The target is a putative glycoside hydrolase from Brevundimonas.

Target sequence: GQESARALTFSQGGGQAMIVAQPVDLTRQSNGEMAIAFRYRVDARAEGPVFLTLGAGSVDISGLIGAAPVGEWRTLKVRLSCLRDRGADIAAVDQPWGLRTNADFAVTVEDIRLASNEGDAVCPTQ

Starting minibinder sequence: QPLRSASIPGTPGNIYLVESLSGDKLLHAKVDPADLASDAPTVRVRIRKYDRDGRLLAVYEREIRKDDPRAFARLARRILEE

A model of the two together, with the target as the first chain:
């Protein structure tokens, strides 16, 4: 059963959803090609950019979100090195997952975890 | 399968939806936008804490330093663990 699925509705003007945790050093994992992975279902199209966040690090996932059919579950894996290279303090991660947008957007998320890159982890270009 | 839902209001001021790893508690935090825009060294944050069913458990009003990029995460974690 999926008791942890979360339906997020962002209104124009924006906001951020995040998980907070005790700081953890993920340096080894970022060098070993580990990824942040989650399942998502777009419930309403984003009307602006959407960023995946890890602490102060952020990656623009707008292209992936825009390519996903509304109502269809997808999995996204983003390499930790990608977030490290884009502002995350990988040695002291206390916000291991988040979404940020200033636009109307609705998405349901579940199964947020660290995962191996099995050929399916990405680092979207900015 | 029960879904948890949250609306993130679209007002300027860095509204945060914050969750513990266990998922048993949820915070809805709003940073005062006037404090963000000012030269003040701190910013006021209003935090509403909810249980997994969406019931309001507590409201907190705190100040955090603008120059400490971990201040909000530490505050949020402490509140979630209470």
């Amino acid at each position: 059963g999926q008791e942890s699925a979360r339906a997020l509705t962002f209104s124009q003007g924006g906001g951020q959803a995040m998980i907070v945790a005790q700081p953890v050093d993920l340096t080894r994992q970022s060098n070993g090609e580990m990824a942040i992975a989650f399942r998502y279902r777009v419930d309403a199209r984003a009307e602006g950019p959407v960023f995946l966040t890890l602490g102060a690090g952020s990656v623009d996932i707008s292209g992936l979100i825009g390519a996903a059919p509304v109502g269809e579950w997808r999995t996204l894996k983003v390499r930790l090195s990608c977030l490290r290279d884009r502002g995350a303090d990988i040695a002291a991660v206390d916000q291991p997952w988040g979404l940020r947008t200033n636009a109307d957007f609705a998405v349901t998320v579940e199964d947020i975890r660290l995962a191996s890159n099995e050929g399916d982890a990405v680092c979207p270009t900015q | 399968q029960p879904l948890r839902s949250a609306s993130i209001p679209g007002t300027p001021g860095n509204i945060y939806l914050v969750e513990s790893l266990s998922g048993d508690k949820l915070l809805h935090a709003k940073v005062d936008p006037a404090d963000l825009a000012s030269d003040a060294p701190t910013v006021r944050v209003r935090i509403r804490k909810y249980d997994r069913d969406g019931r309001l458990l507590a409201v907190y009003e705190r100040e955090i330093r603008k120059d400490d990029p971990r201040a909000f995460a530490r505050l949020a974690r402490r509140i979630l663990e209470e």

All structures and outcomes here are model predictions, untested by experiment.

Is the variant with S7E, P9H, R77K and L80F a gain, a loss or neutral for binding? A large predicted loss, with no reliable bound structure. In the starting design, the binder's helical Arg77 hydrogen-bonds to the backbone of target Ala21 and rests against Gln22, while the other three positions only graze the target. Shorter lysine may not reproduce that contact, but any of the mutations could be responsible.

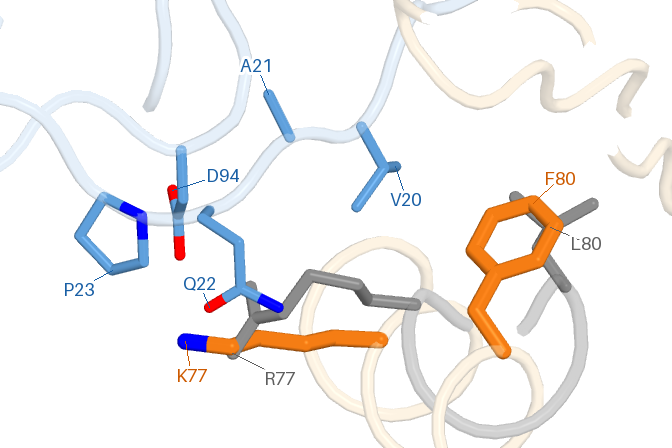
R77K and L80F near target Val20, Ala21 and Gln22, with old side chains gray, new ones orange and target residues blue. Here and below, any dashes link polar atoms that lie close in one sampled model; some don't hold up in repeat predictions, and the text doesn't count them.

Does binding go up, go down or stay flat after L3W, R52H, R70K and L80Q? Down, by prediction, and the binder cannot be placed with confidence. Its Leu3 originally touches target Ala5, and its Arg70 forms salt bridges with target Asp89 and Asp94. Lysine keeps the charge but lacks arginine's broad hydrogen-bonding group, one possible cost among several.

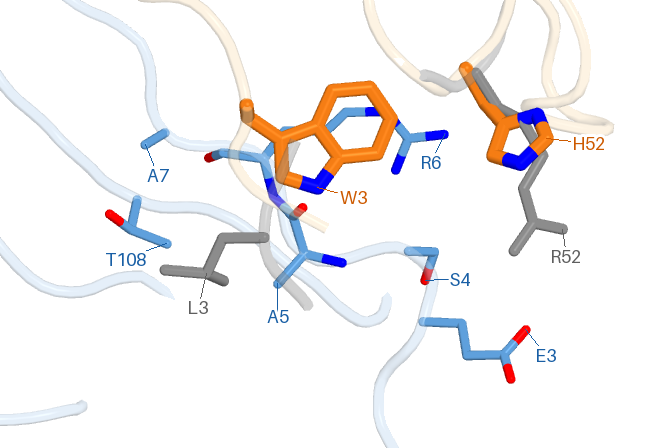
L3W and R52H overlaid on the earlier design's pose, with target Ser4, Ala5 and Arg6.

Do R4N, I15A, E19L and A73L leave the binder better or worse than the best design so far? Neither; predicted binding is about equal. Binder Leu19 gives up glutamate's salt bridge to target Arg6 but keeps the backbone hydrogen bonds, as does Ala15. Leu19 and Leu73 add greasy contacts with target Ile19 and Val20, respectively, perhaps offsetting losses that include binder Arg70's bridge to target Asp89.

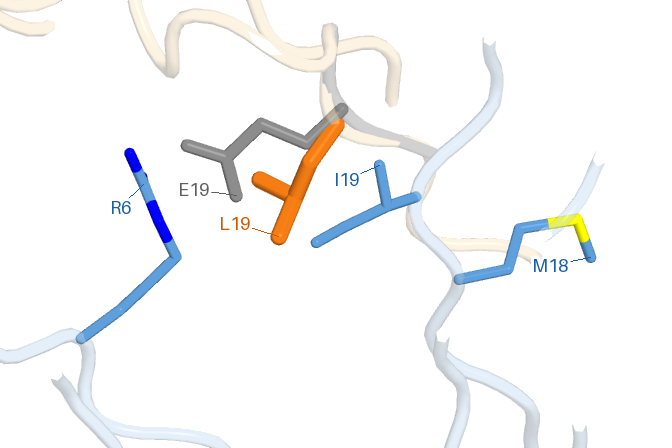
E19L beside target Arg6, Met18 and Ile19.

Do L21M and R77E strengthen or weaken the complex? They are predicted to weaken it, leaving no trustworthy binding arrangement. The binder's loop residue Leu21 normally lies against target Ile19. Glutamate at 77 cannot donate arginine's hydrogen bond to the target backbone, although its effect cannot be separated from the methionine's.

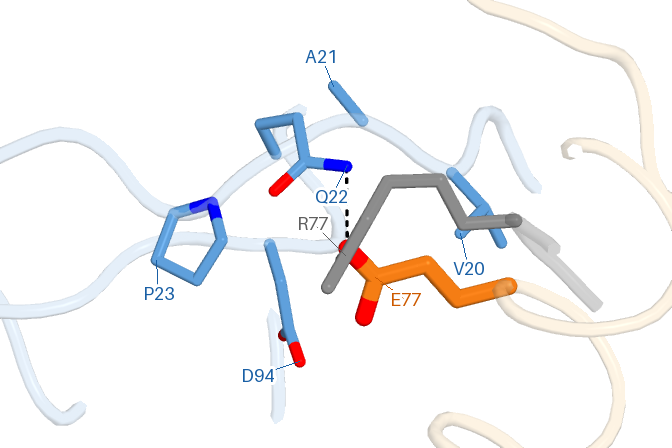
R77E near target Val20, Ala21, Gln22 and Asp94.

Would you label L17I with R77L a gain, a loss or neutral? A predicted gain, and this becomes the best design so far. Binder Ile17 preserves the backbone pairing with target Gln16 and Met18. Leu77 surrenders arginine's hydrogen bond but adds target Val20 to its contacts with Ala21 and Gln22. Covering that nonpolar patch is a plausible benefit, though neither mutation is tried alone.

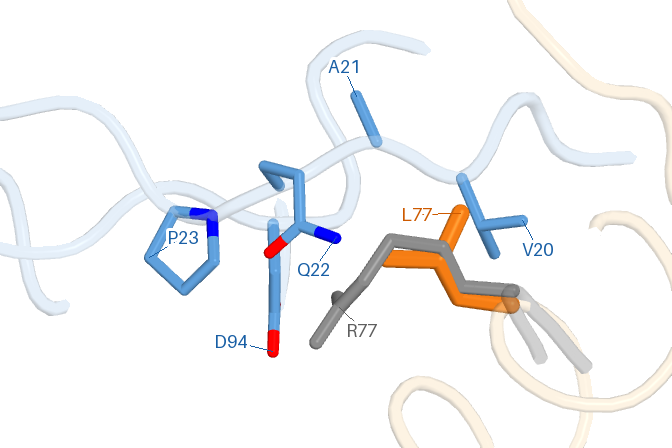
R77L alongside target Val20, Ala21 and Gln22.

Up, down or flat: where is binding after Y16V and L80F? Flat, in the prediction, so neither is kept. On the binder's second strand, Val16 still touches target Met18 but loses tyrosine's contact with Gln16. In the helix, Phe80 settles against target Val20, which leucine only brushed.

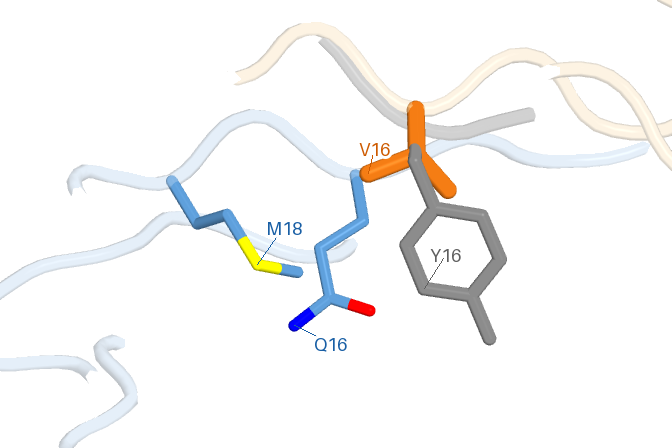
Y16V next to target Gln16 and Met18.

Is Y16V alone better or worse than the best design so far? Neither; computed binding is much the same, and the variant is set aside. Valine again retains the contact with target Met18, so the aromatic ring appears dispensable. Comparison with the previous variant also suggests that L80F adds little.

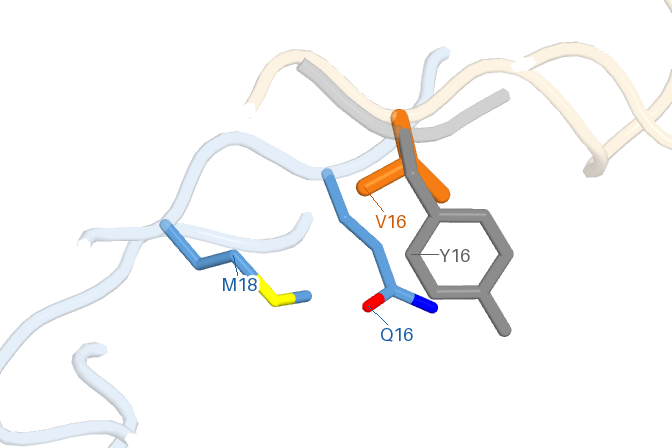
Y16V with target Gln16 and Met18.

Is the complex stronger or weaker with R4F, I17P, V18T and S20T? Much weaker, as modelled, with no dependable bound structure. Proline lacks the backbone NH that binder Ile17 has available for pairing with the target's strand, making it a likely culprit. Threonine also adds polarity where binder Val18 meets the greasy Met18 and Val20 of the target.

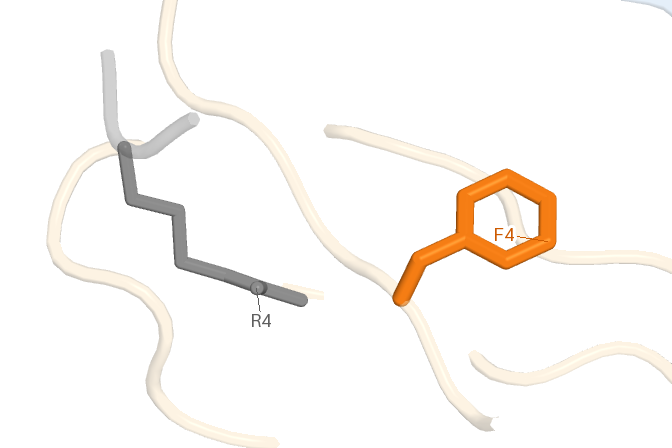
R4F overlaid on the earlier design's pose, with no target residue near enough to draw.

Do P2A, T11V, P69S and L77K amount to a gain, a loss or no change? A large predicted loss, and the binder's placement becomes uncertain. The first three positions have little or no target contact, whereas Lys77 puts a charge where leucine covers target Val20 and Ala21. Both variants with Lys77 fare badly, which casts suspicion on it without isolating it.

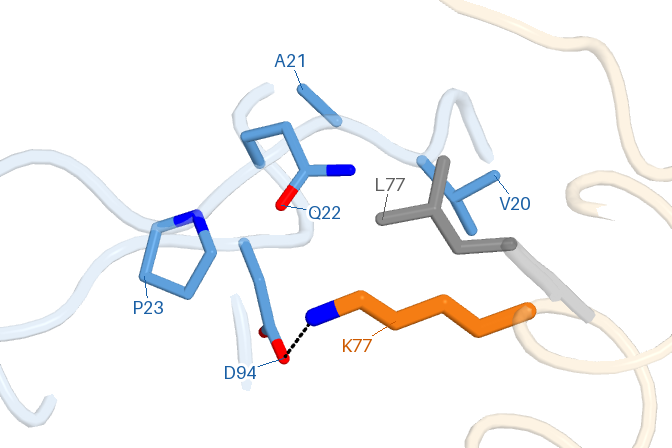
L77K near target Val20, Ala21 and Gln22.

Does binding rise, fall or hold after Q1N, P2N, T11Y and L77V? It is predicted to fall. Binder Val77 touches the same target residues as leucine, and Asn1 reaches target Arg6. However, the binder shifts, and its Ile8 loses backbone pairing with target Thr9 and contact with Phe10. That loosening of the first strand may explain the decline, whichever mutation causes it.

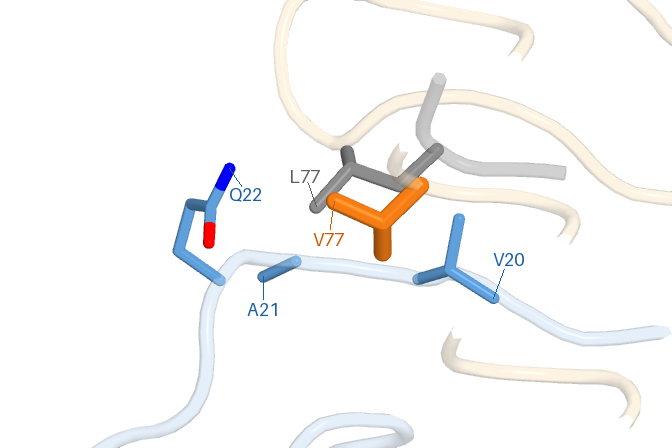
L77V beside target Val20, Ala21 and Gln22.

Do Y16V, E19R, A37R and A73S make the binder better or worse? Better, by prediction, and all four carry forward in the best design so far. Binder Arg19 swaps a salt bridge with target Arg6 for one with Glu3. Helical Ser73 hydrogen-bonds to target Asp94 and Gln95, where alanine only rested against Gln95. Since Y16V is neutral alone and binder Arg37 makes no lasting contact, these new polar interactions are the likelier contributors.

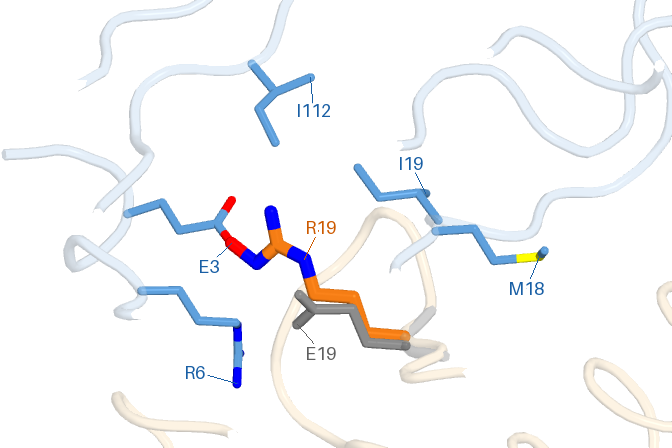
E19R among target Glu3, Arg6 and Ile19.

Do I17Y, R19E, V31I and L80Y strengthen or weaken the complex? They weaken it in the model. Binder Glu19 recovers the salt bridge to target Arg6, but positions 17 and 19 both lose their backbone hydrogen bonds to the target's strand. Binder Ile31 and Tyr80 offer no steady contact. The restored charge pair apparently cannot make up for the lost strand pairing.

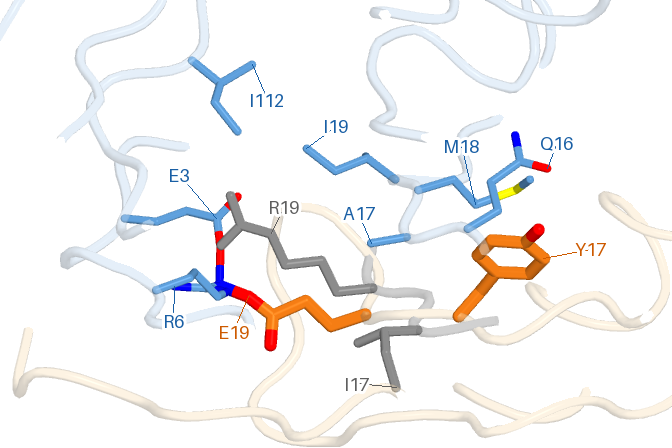
R19E and I17Y with target Arg6, Gln16, Ala17 and Met18.

Is R19L a gain, a loss or neutral? Neutral for predicted binding, so arginine stays. The binder shifts, and its Leu19 exchanges the bridge to target Glu3 and backbone bonding to Val20 for contact with Arg6 and Leu8. The salt bridge thus seems replaceable, which hints that Ser73 matters more to the earlier gain.

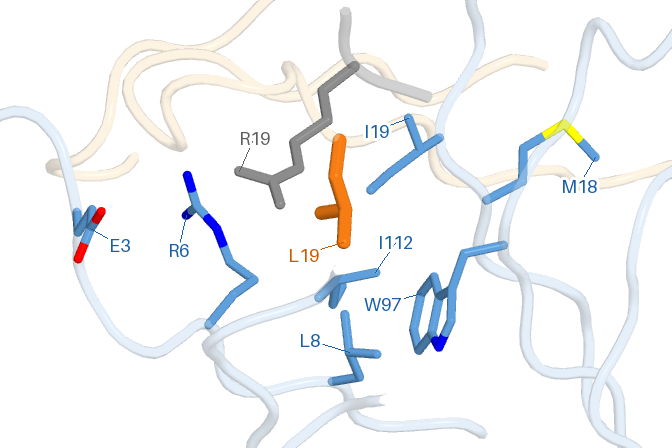
R19L near target Glu3, Arg6 and Leu8.

Up, down or flat: what does S20V do to binding? Down, according to the prediction. The binder's Ser20, in the loop after its second strand, only skims target Ile19 and Val20, and valine skims just the latter. These faint contacts do not explain the drop; the loop may accommodate a small polar residue more easily.

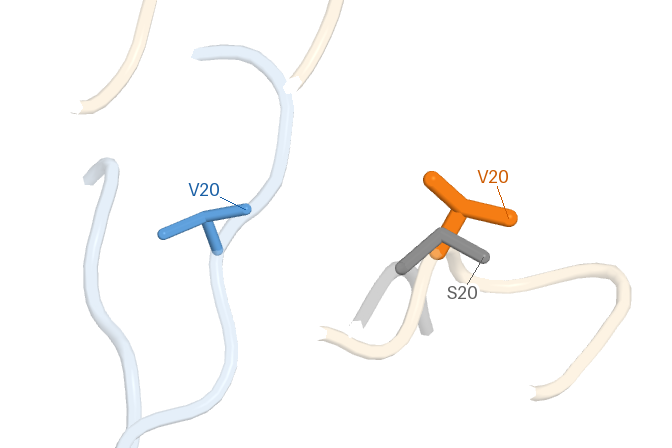
S20V near target Val20.

Are S5Y and S20Y together better or worse than the best design so far? Worse, as computed. Like the serines they replace, binder Tyr5 only brushes target Ala7, and Tyr20 only brushes target Ile19 and Val20. The contacts leave the result unexplained, though every variant replacing binder Ser20 fares worse.

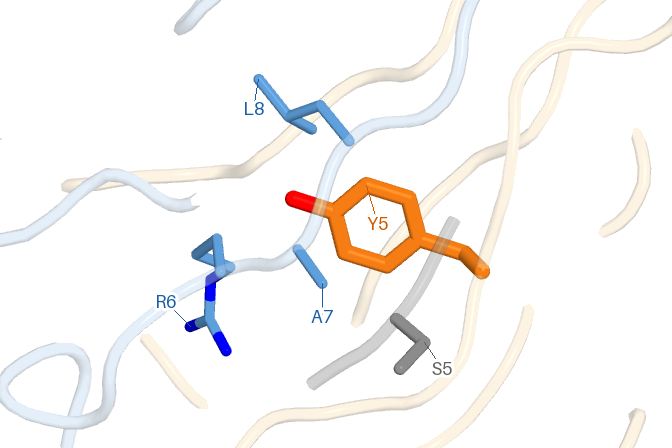
S5Y beside target Arg6, Ala7 and Leu8.

Does F72L strengthen or weaken the complex? It is predicted to strengthen it greatly, and it is kept. The binder's helical Phe72 lies against target Met18, whereas leucine has no steady target contact. The gains appear on the binder's second strand: Asn14 pairs with the backbone of target Gln16, Ile15 rests against Gln16, and Val16 against Ala17. The pairing slips by one residue, bringing binder Ile17 against target Met18 and Val20. Removing the bulky ring may give the strand room to seat this way.

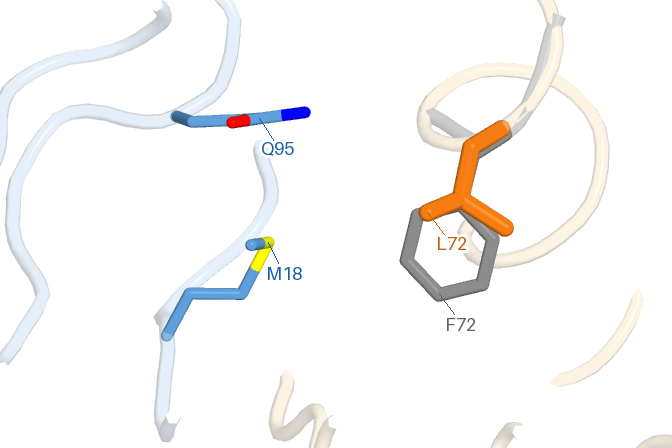
F72L near target Met18 and Gln95.

This variant is the best overall, with a confidently modelled interface and far better predicted binding than the start. It carries Y16V, L17I, E19R, A37R, F72L, A73S and R77L.

Final sequence: QPLRSASIPGTPGNIVIVRSLSGDKLLHAKVDPADLRSDAPTVRVRIRKYDRDGRLLAVYEREIRKDDPRALSRLALRILEE

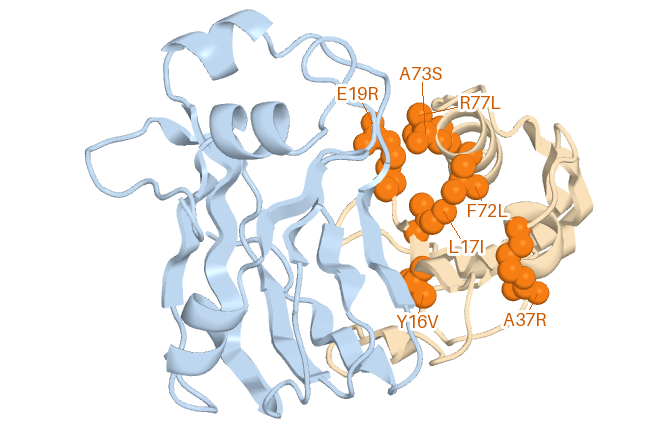
The final complex, with the target pale blue, the binder pale orange and side chains that differ from the start as orange spheres.

What does this target want from a binder? The predictions favor backbone pairing along its strands. Binder Ala6 and Ile8 pair with target Ala7, Thr9 and Ser11, while binder Asn14, Val16 and Val18 pair with target Gln16, Met18 and Val20. Aliphatic side chains suit these strands, with binder Ile8 against target Phe10, and Ile15 and Ile17 against Met18. In the following loop, binder Leu21 nestles against target Arg6, Val109 and Ile112, and position 19 appears to tolerate arginine or leucine.

On the binder's helix, the predictions favor Leu77 and small Ala76 over target Val20, Ser73 hydrogen-bonding to target Asp94 and Gln95, and Arg70 bridging to target Asp89. The clearest single preference is leucine over phenylalanine at 72, even though it gives up a direct contact.

The predictions argue against replacing binder Ser20 with something larger. More tentatively, because these mutations come in groups, they disfavor proline or tyrosine at binder position 17, lysine or glutamate at 77, and changes that undo the strand pairing.